Antibody Fv variants against a Rathayibacter anti-sigma factor antagonist

Target, the anti-sigma factor antagonist from Rathayibacter: MELSTEKIEPDIVVVRPVGRLDLSTAPEFEAVVLRAVTDGDLRIVIDLAGIEFLDSSGLGVLVACLKEARRAGGDLRVAAPAEQPAMVLELSNLDRLLGTAENVEDAYRV

Starting Fv, numbered sequentially along each chain: VH: QVQLVQSGAEVKKPGASVKVSCKAFGYTFTDHKIHWVRQAPGQGLEWVGWINPKYDATNYAQKFQGRVTMTRDTSISTAYMELSRLRSDDTAVYYCARLSATTTAFDIWGQGTMVTVSS VL: DIQMTQSPSSVSASVGDRVTIACRASESILDVLNWYQQRPGKAPQLLIYAADKLESGVPSRFSGSGSGTDFTLTINSLQPEDFATYYCQQELLGIATFGGGTKLEIK

All structures and outcomes here are predictions from a structural model, and none has been verified by measurement.

Design 1. The change is VL Val32Ile, in CDR-L1, where valine only grazes target Leu97. As a result, predicted affinity decreases, and the starting Fv remains the template. Isoleucine packs against target Leu97, and VL Leu93 picks up target Leu94. These added contacts do not explain the decline.

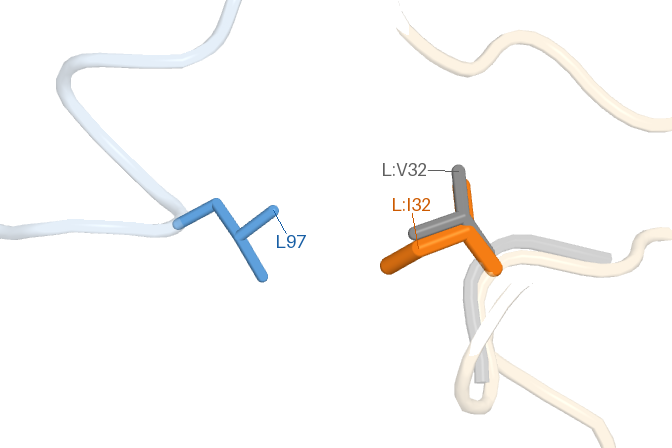
VL Val32Ile beside target Leu97, with the old side chain in gray, the new one in orange and the target in blue. These views use one predicted model apiece and draw its polar contacts as dashes; the discussion ignores those that don't recur across predictions.

Design 2. VL Leu30Trp replaces a CDR-L1 leucine that rests on target Leu66, Lys67 and Leu97. The change appears to impair modelled binding severely. No reliable pose emerges, possibly because the rigid indole is too bulky for a patch of helix that accommodates leucine.

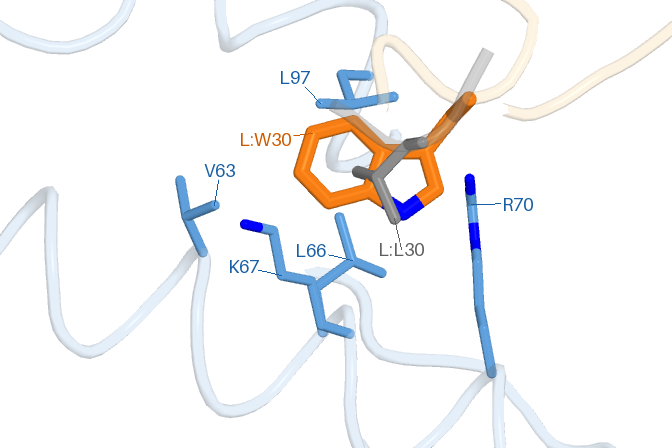
VL Leu30Trp with target Val63, Leu66, Lys67, Arg70 and Leu97.

Design 3. VH Lys33Met alters a CDR-H1 lysine that lies against target Leu91 and hydrogen-bonds to its backbone. After the change, the expected affinity is lower. The model cannot place this variant with confidence. Methionine keeps a long, flexible chain but cannot donate a hydrogen bond, so the loss of a polar tip may be the cost.

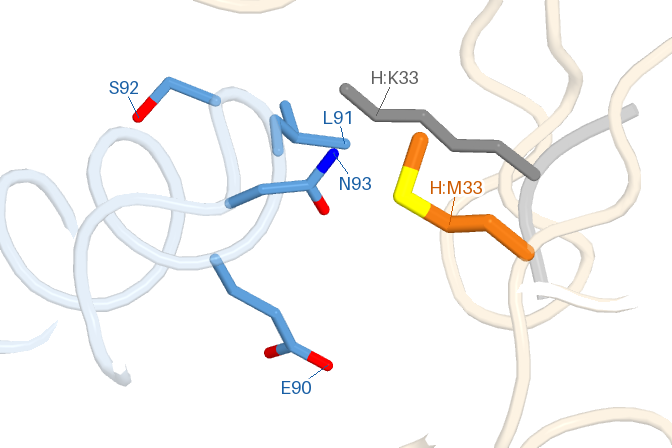
VH Lys33Met with target Glu90, Leu91, Ser92 and Asn93.

Design 4. VH Thr102Ala trims a CDR-H3 residue in marginal contact with target Arg96. Computed affinity holds, and the template keeps threonine. Alanine is just as peripheral, while target Arg96 trades a hydrogen bond with the VH Ala101 backbone for one with VH Thr104. The threonine side chain probably contributes little.

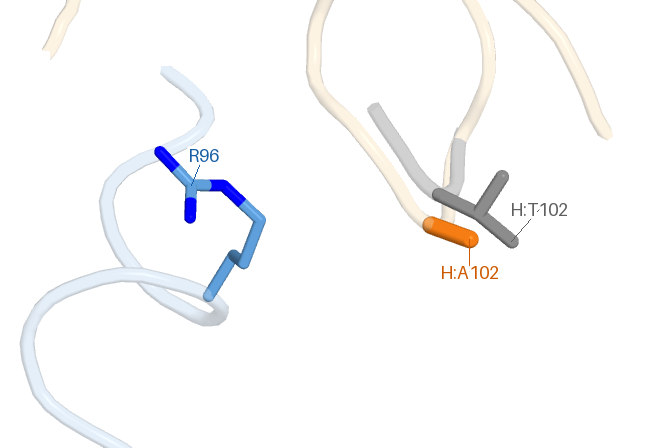
VH Thr102Ala near target Arg96.

Design 5. VH Tyr55Met replaces a CDR-H2 tyrosine that covers target Met87, Glu90 and Leu91 and hydrogen-bonds to that glutamate. In the model, the change appears to impair binding. The new pose is uncertain, but methionine presumably cannot stand in for both the broad ring and its hydroxyl.

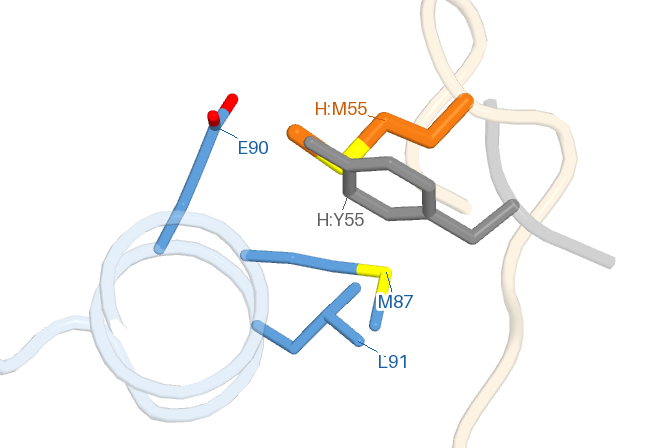
VH Tyr55Met with target Met87, Glu90 and Leu91.

Design 6. VL Leu30Tyr returns to the leucine lying on target Leu66, Lys67 and Leu97. After this change, the predicted affinity is much lower. As with tryptophan, there is no dependable pose, which suggests that a large, flat ring fits here less well than a branched aliphatic chain.

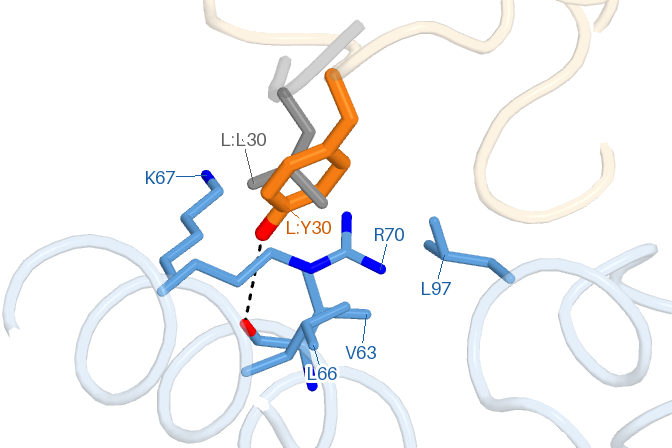
VL Leu30Tyr with target Val63, Leu66, Lys67, Arg70 and Leu97.

Design 7. VH Lys33Asn shortens the residue that packs against target Leu91 and bonds to its backbone. Modelled affinity holds, and lysine stays in the template. Asparagine hardly reaches target Leu91. Target Asn93 loses its hydrogen bond to VL Glu91, but gains one to the VH Thr103 backbone and packing from VH Leu99. This rearrangement may compensate, letting a small polar residue serve where methionine does not.

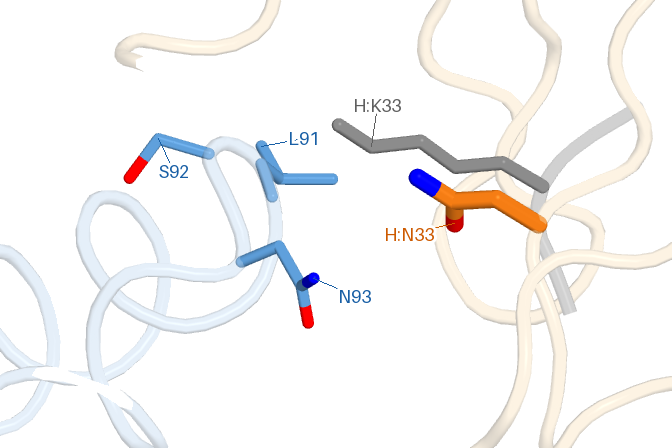
VH Lys33Asn with target Leu91, Ser92 and Asn93.

Design 8. VH Lys54Arg swaps the CDR-H2 residue that forms a salt bridge with target Glu90. The change appears to weaken predicted binding, and the complex has no trustworthy pose. Since the positive charge is preserved, the larger, planar guanidinium group may be what fits poorly.

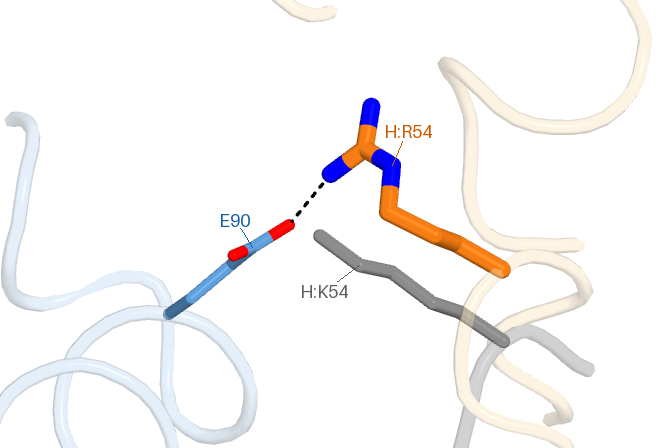
VH Lys54Arg near target Glu90.

Design 9. VL Glu91Gly removes a CDR-L3 side chain that hydrogen-bonds to target Asn93. After the change, the computed affinity is much higher, and this design becomes the template. Glycine makes no lasting target contact. VH Lys33, however, now hydrogen-bonds to target Asn93 and the target Glu90 backbone, and the VH Ser100 backbone bonds to target Arg96. VL Leu30 lets go of target Leu97, and VL Leu93 of target Leu59. The glutamate is plausibly costly to bury, and its removal may let the VH loops settle against the target.

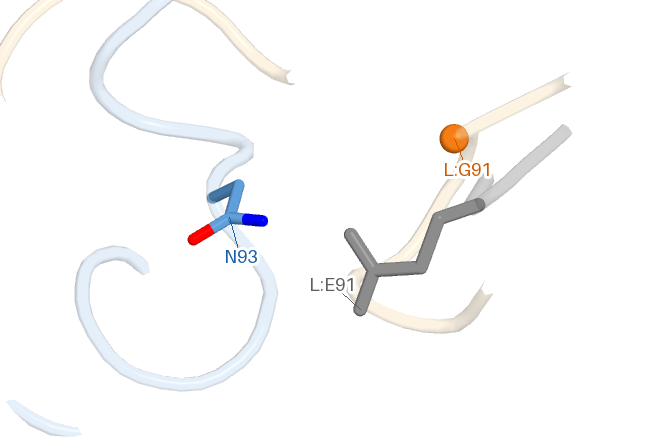
VL Glu91Gly near target Asn93.

Design 10. VL Leu30Gly strips away the side chain that now sits on target Leu66 and Lys67. As a result, expected affinity decreases sharply. The binding mode is unresolved. Glycine probably leaves the patch uncovered and loosens the loop; with the aromatic variants, this points to a need for a medium-sized hydrophobic residue.

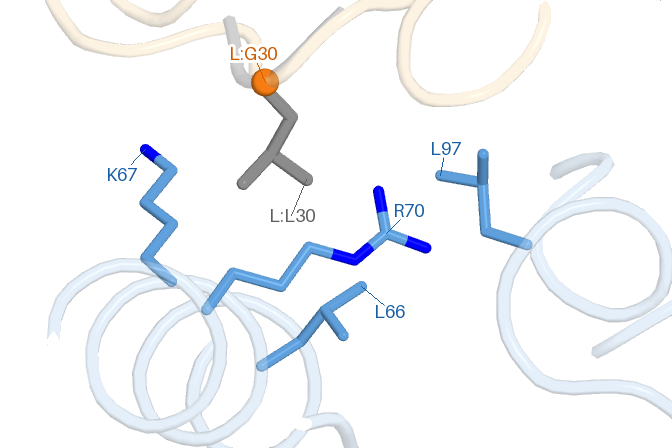
VL Leu30Gly laid onto the earlier design's pose, with target Leu66, Lys67, Arg70 and Leu97.

Design 11. VL Gly94Ala adds a methyl group to a CDR-L3 residue whose backbone hydrogen-bonds to that of target Ser92. The change appears to improve modelled binding and is carried into the template. Alanine keeps the bond and also packs against that serine. The methyl likely fills a small gap and may stiffen the loop.

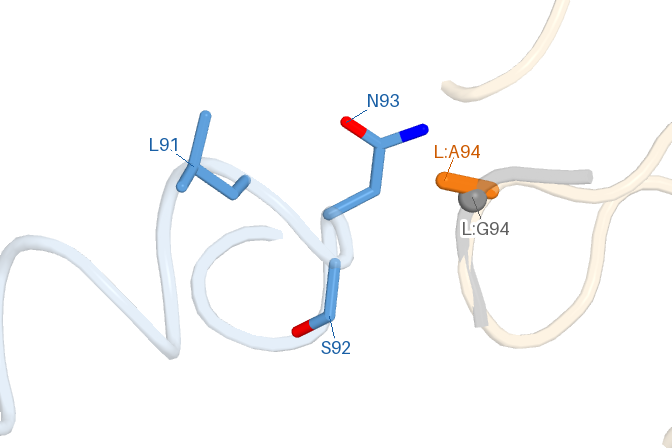
VL Gly94Ala with target Leu91, Ser92 and Asn93.

Design 12. VH Thr102Asp puts an acid where threonine just brushes target Arg96. After the change, the predicted affinity is lower. Aspartate also scarcely meets the arginine and forms no salt bridge. VL Leu93 gains packing on target Leu94, as does VL Ala94 on target Asn93, and VH Lys33 is no longer near the like charge of target Arg96. These shifts do not account for the decline, though partly burying an unpaired charge might.

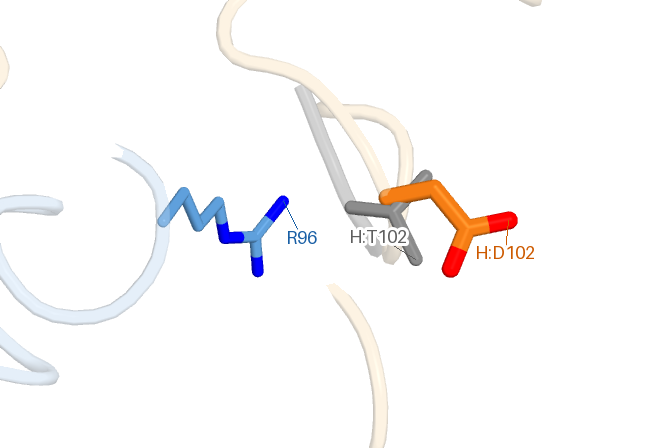
VH Thr102Asp near target Arg96.

Design 13. VH Ala101Ile enlarges a CDR-H3 residue that hydrogen-bonds to target Arg96 through its backbone. As a result, computed affinity decreases. That bond survives, but those from the VH Ser100 and Thr103 backbones to the same arginine are lost. VH Thr104 gains packing on target Arg96, VL Leu30 on target Leu97 and VL Leu93 on target Leu94, while VH Lys33 and the arginine move apart. The bulky branch may distort the loop, at a cost these gains do not repay.

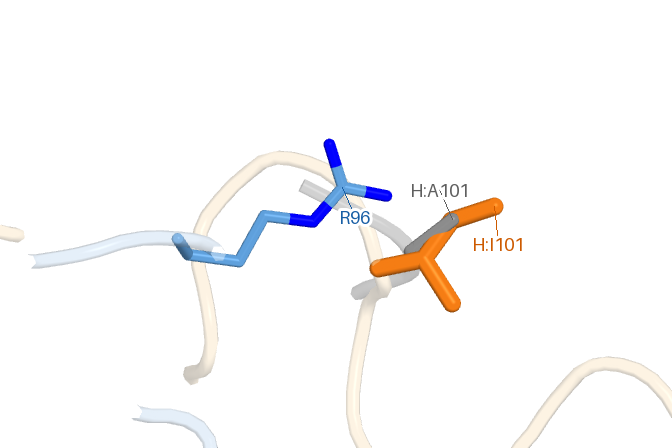
VH Ala101Ile near target Arg96.

Design 14. VH Thr103Glu alters another CDR-H3 residue whose backbone bonds to target Arg96. The change appears to have no effect on predicted binding, and the template keeps threonine. Glutamate retains the bond without adding a salt bridge, so the main chain seems to be what matters here.

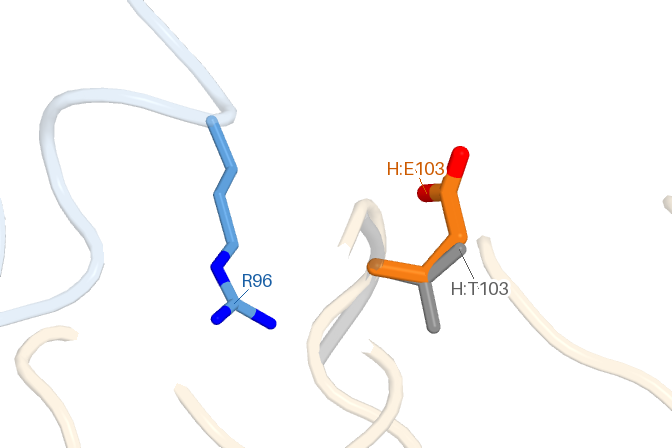
VH Thr103Glu near target Arg96.

Design 15. VH Asn52Ser shrinks a CDR-H2 residue that leans on target Leu91. After the change, the modelled affinity is higher, and serine enters the template. It makes only faint contact with that leucine, but VH Lys54 now packs against its salt-bridge partner, target Glu90. The smaller side chain may give the loop room to seat the lysine better.

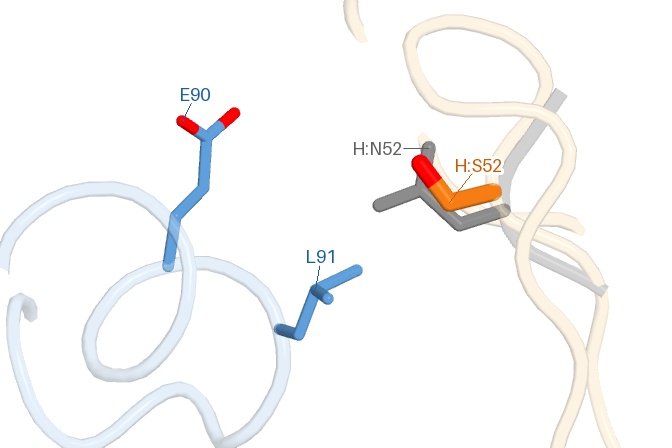
VH Asn52Ser with target Glu90 and Leu91.

The best of the series is design 15, VH Asn52Ser/VL Glu91Gly/VL Gly94Ala, which is predicted to bind far better than the starting Fv and has a confidently modelled interface.

Its sequence: VH: QVQLVQSGAEVKKPGASVKVSCKAFGYTFTDHKIHWVRQAPGQGLEWVGWISPKYDATNYAQKFQGRVTMTRDTSISTAYMELSRLRSDDTAVYYCARLSATTTAFDIWGQGTMVTVSS VL: DIQMTQSPSSVSASVGDRVTIACRASESILDVLNWYQQRPGKAPQLLIYAADKLESGVPSRFSGSGSGTDFTLTINSLQPEDFATYYCQQGLLAIATFGGGTKLEIK

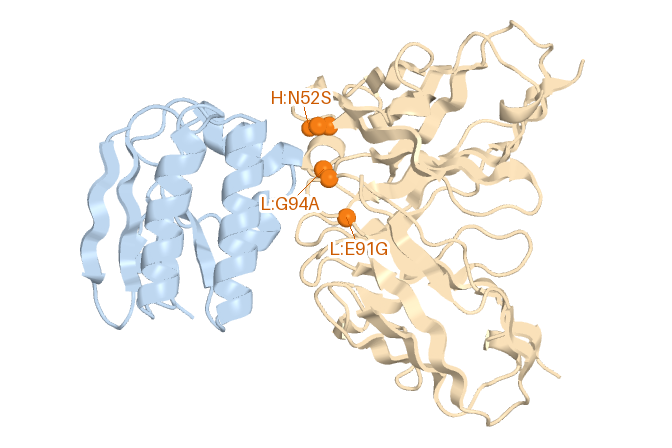
The whole final complex, with the target in pale blue, the Fv in pale orange and the side chains that differ from the start as orange spheres.

Around target Met87, Glu90 and Leu91, the predictions favor aromatic packing edged with lysines. VH Tyr55 supplies a ring and a hydroxyl, VH Lys54 pairs with target Glu90, and VH Trp50 and Ala57, both unvaried, flank target Leu91. VH position 33 suits a polar hydrogen-bond donor, and VH position 52 a small serine. Beside target Ser92 and Asn93, small residues are preferred: glycine at VL 91 and alanine at VL 94.

On the helix bearing target Leu66 and Lys67, the model favors leucine at VL 30, alongside salt bridges from VL Glu27 to target Lys67 and from VL Asp31 to target Arg70, whose importance is untested. Target Arg96 is held by the CDR-H3 backbone, with a small side chain preferred at VH 101.

The predictions argue against large aromatics or glycine at VL 30, isoleucine at VL 32 or VH 101, methionine at VH 33 or 55, arginine at VH 54 and glutamate at VL 91. The acids tried in CDR-H3 bring no predicted benefit, despite the nearby target arginine.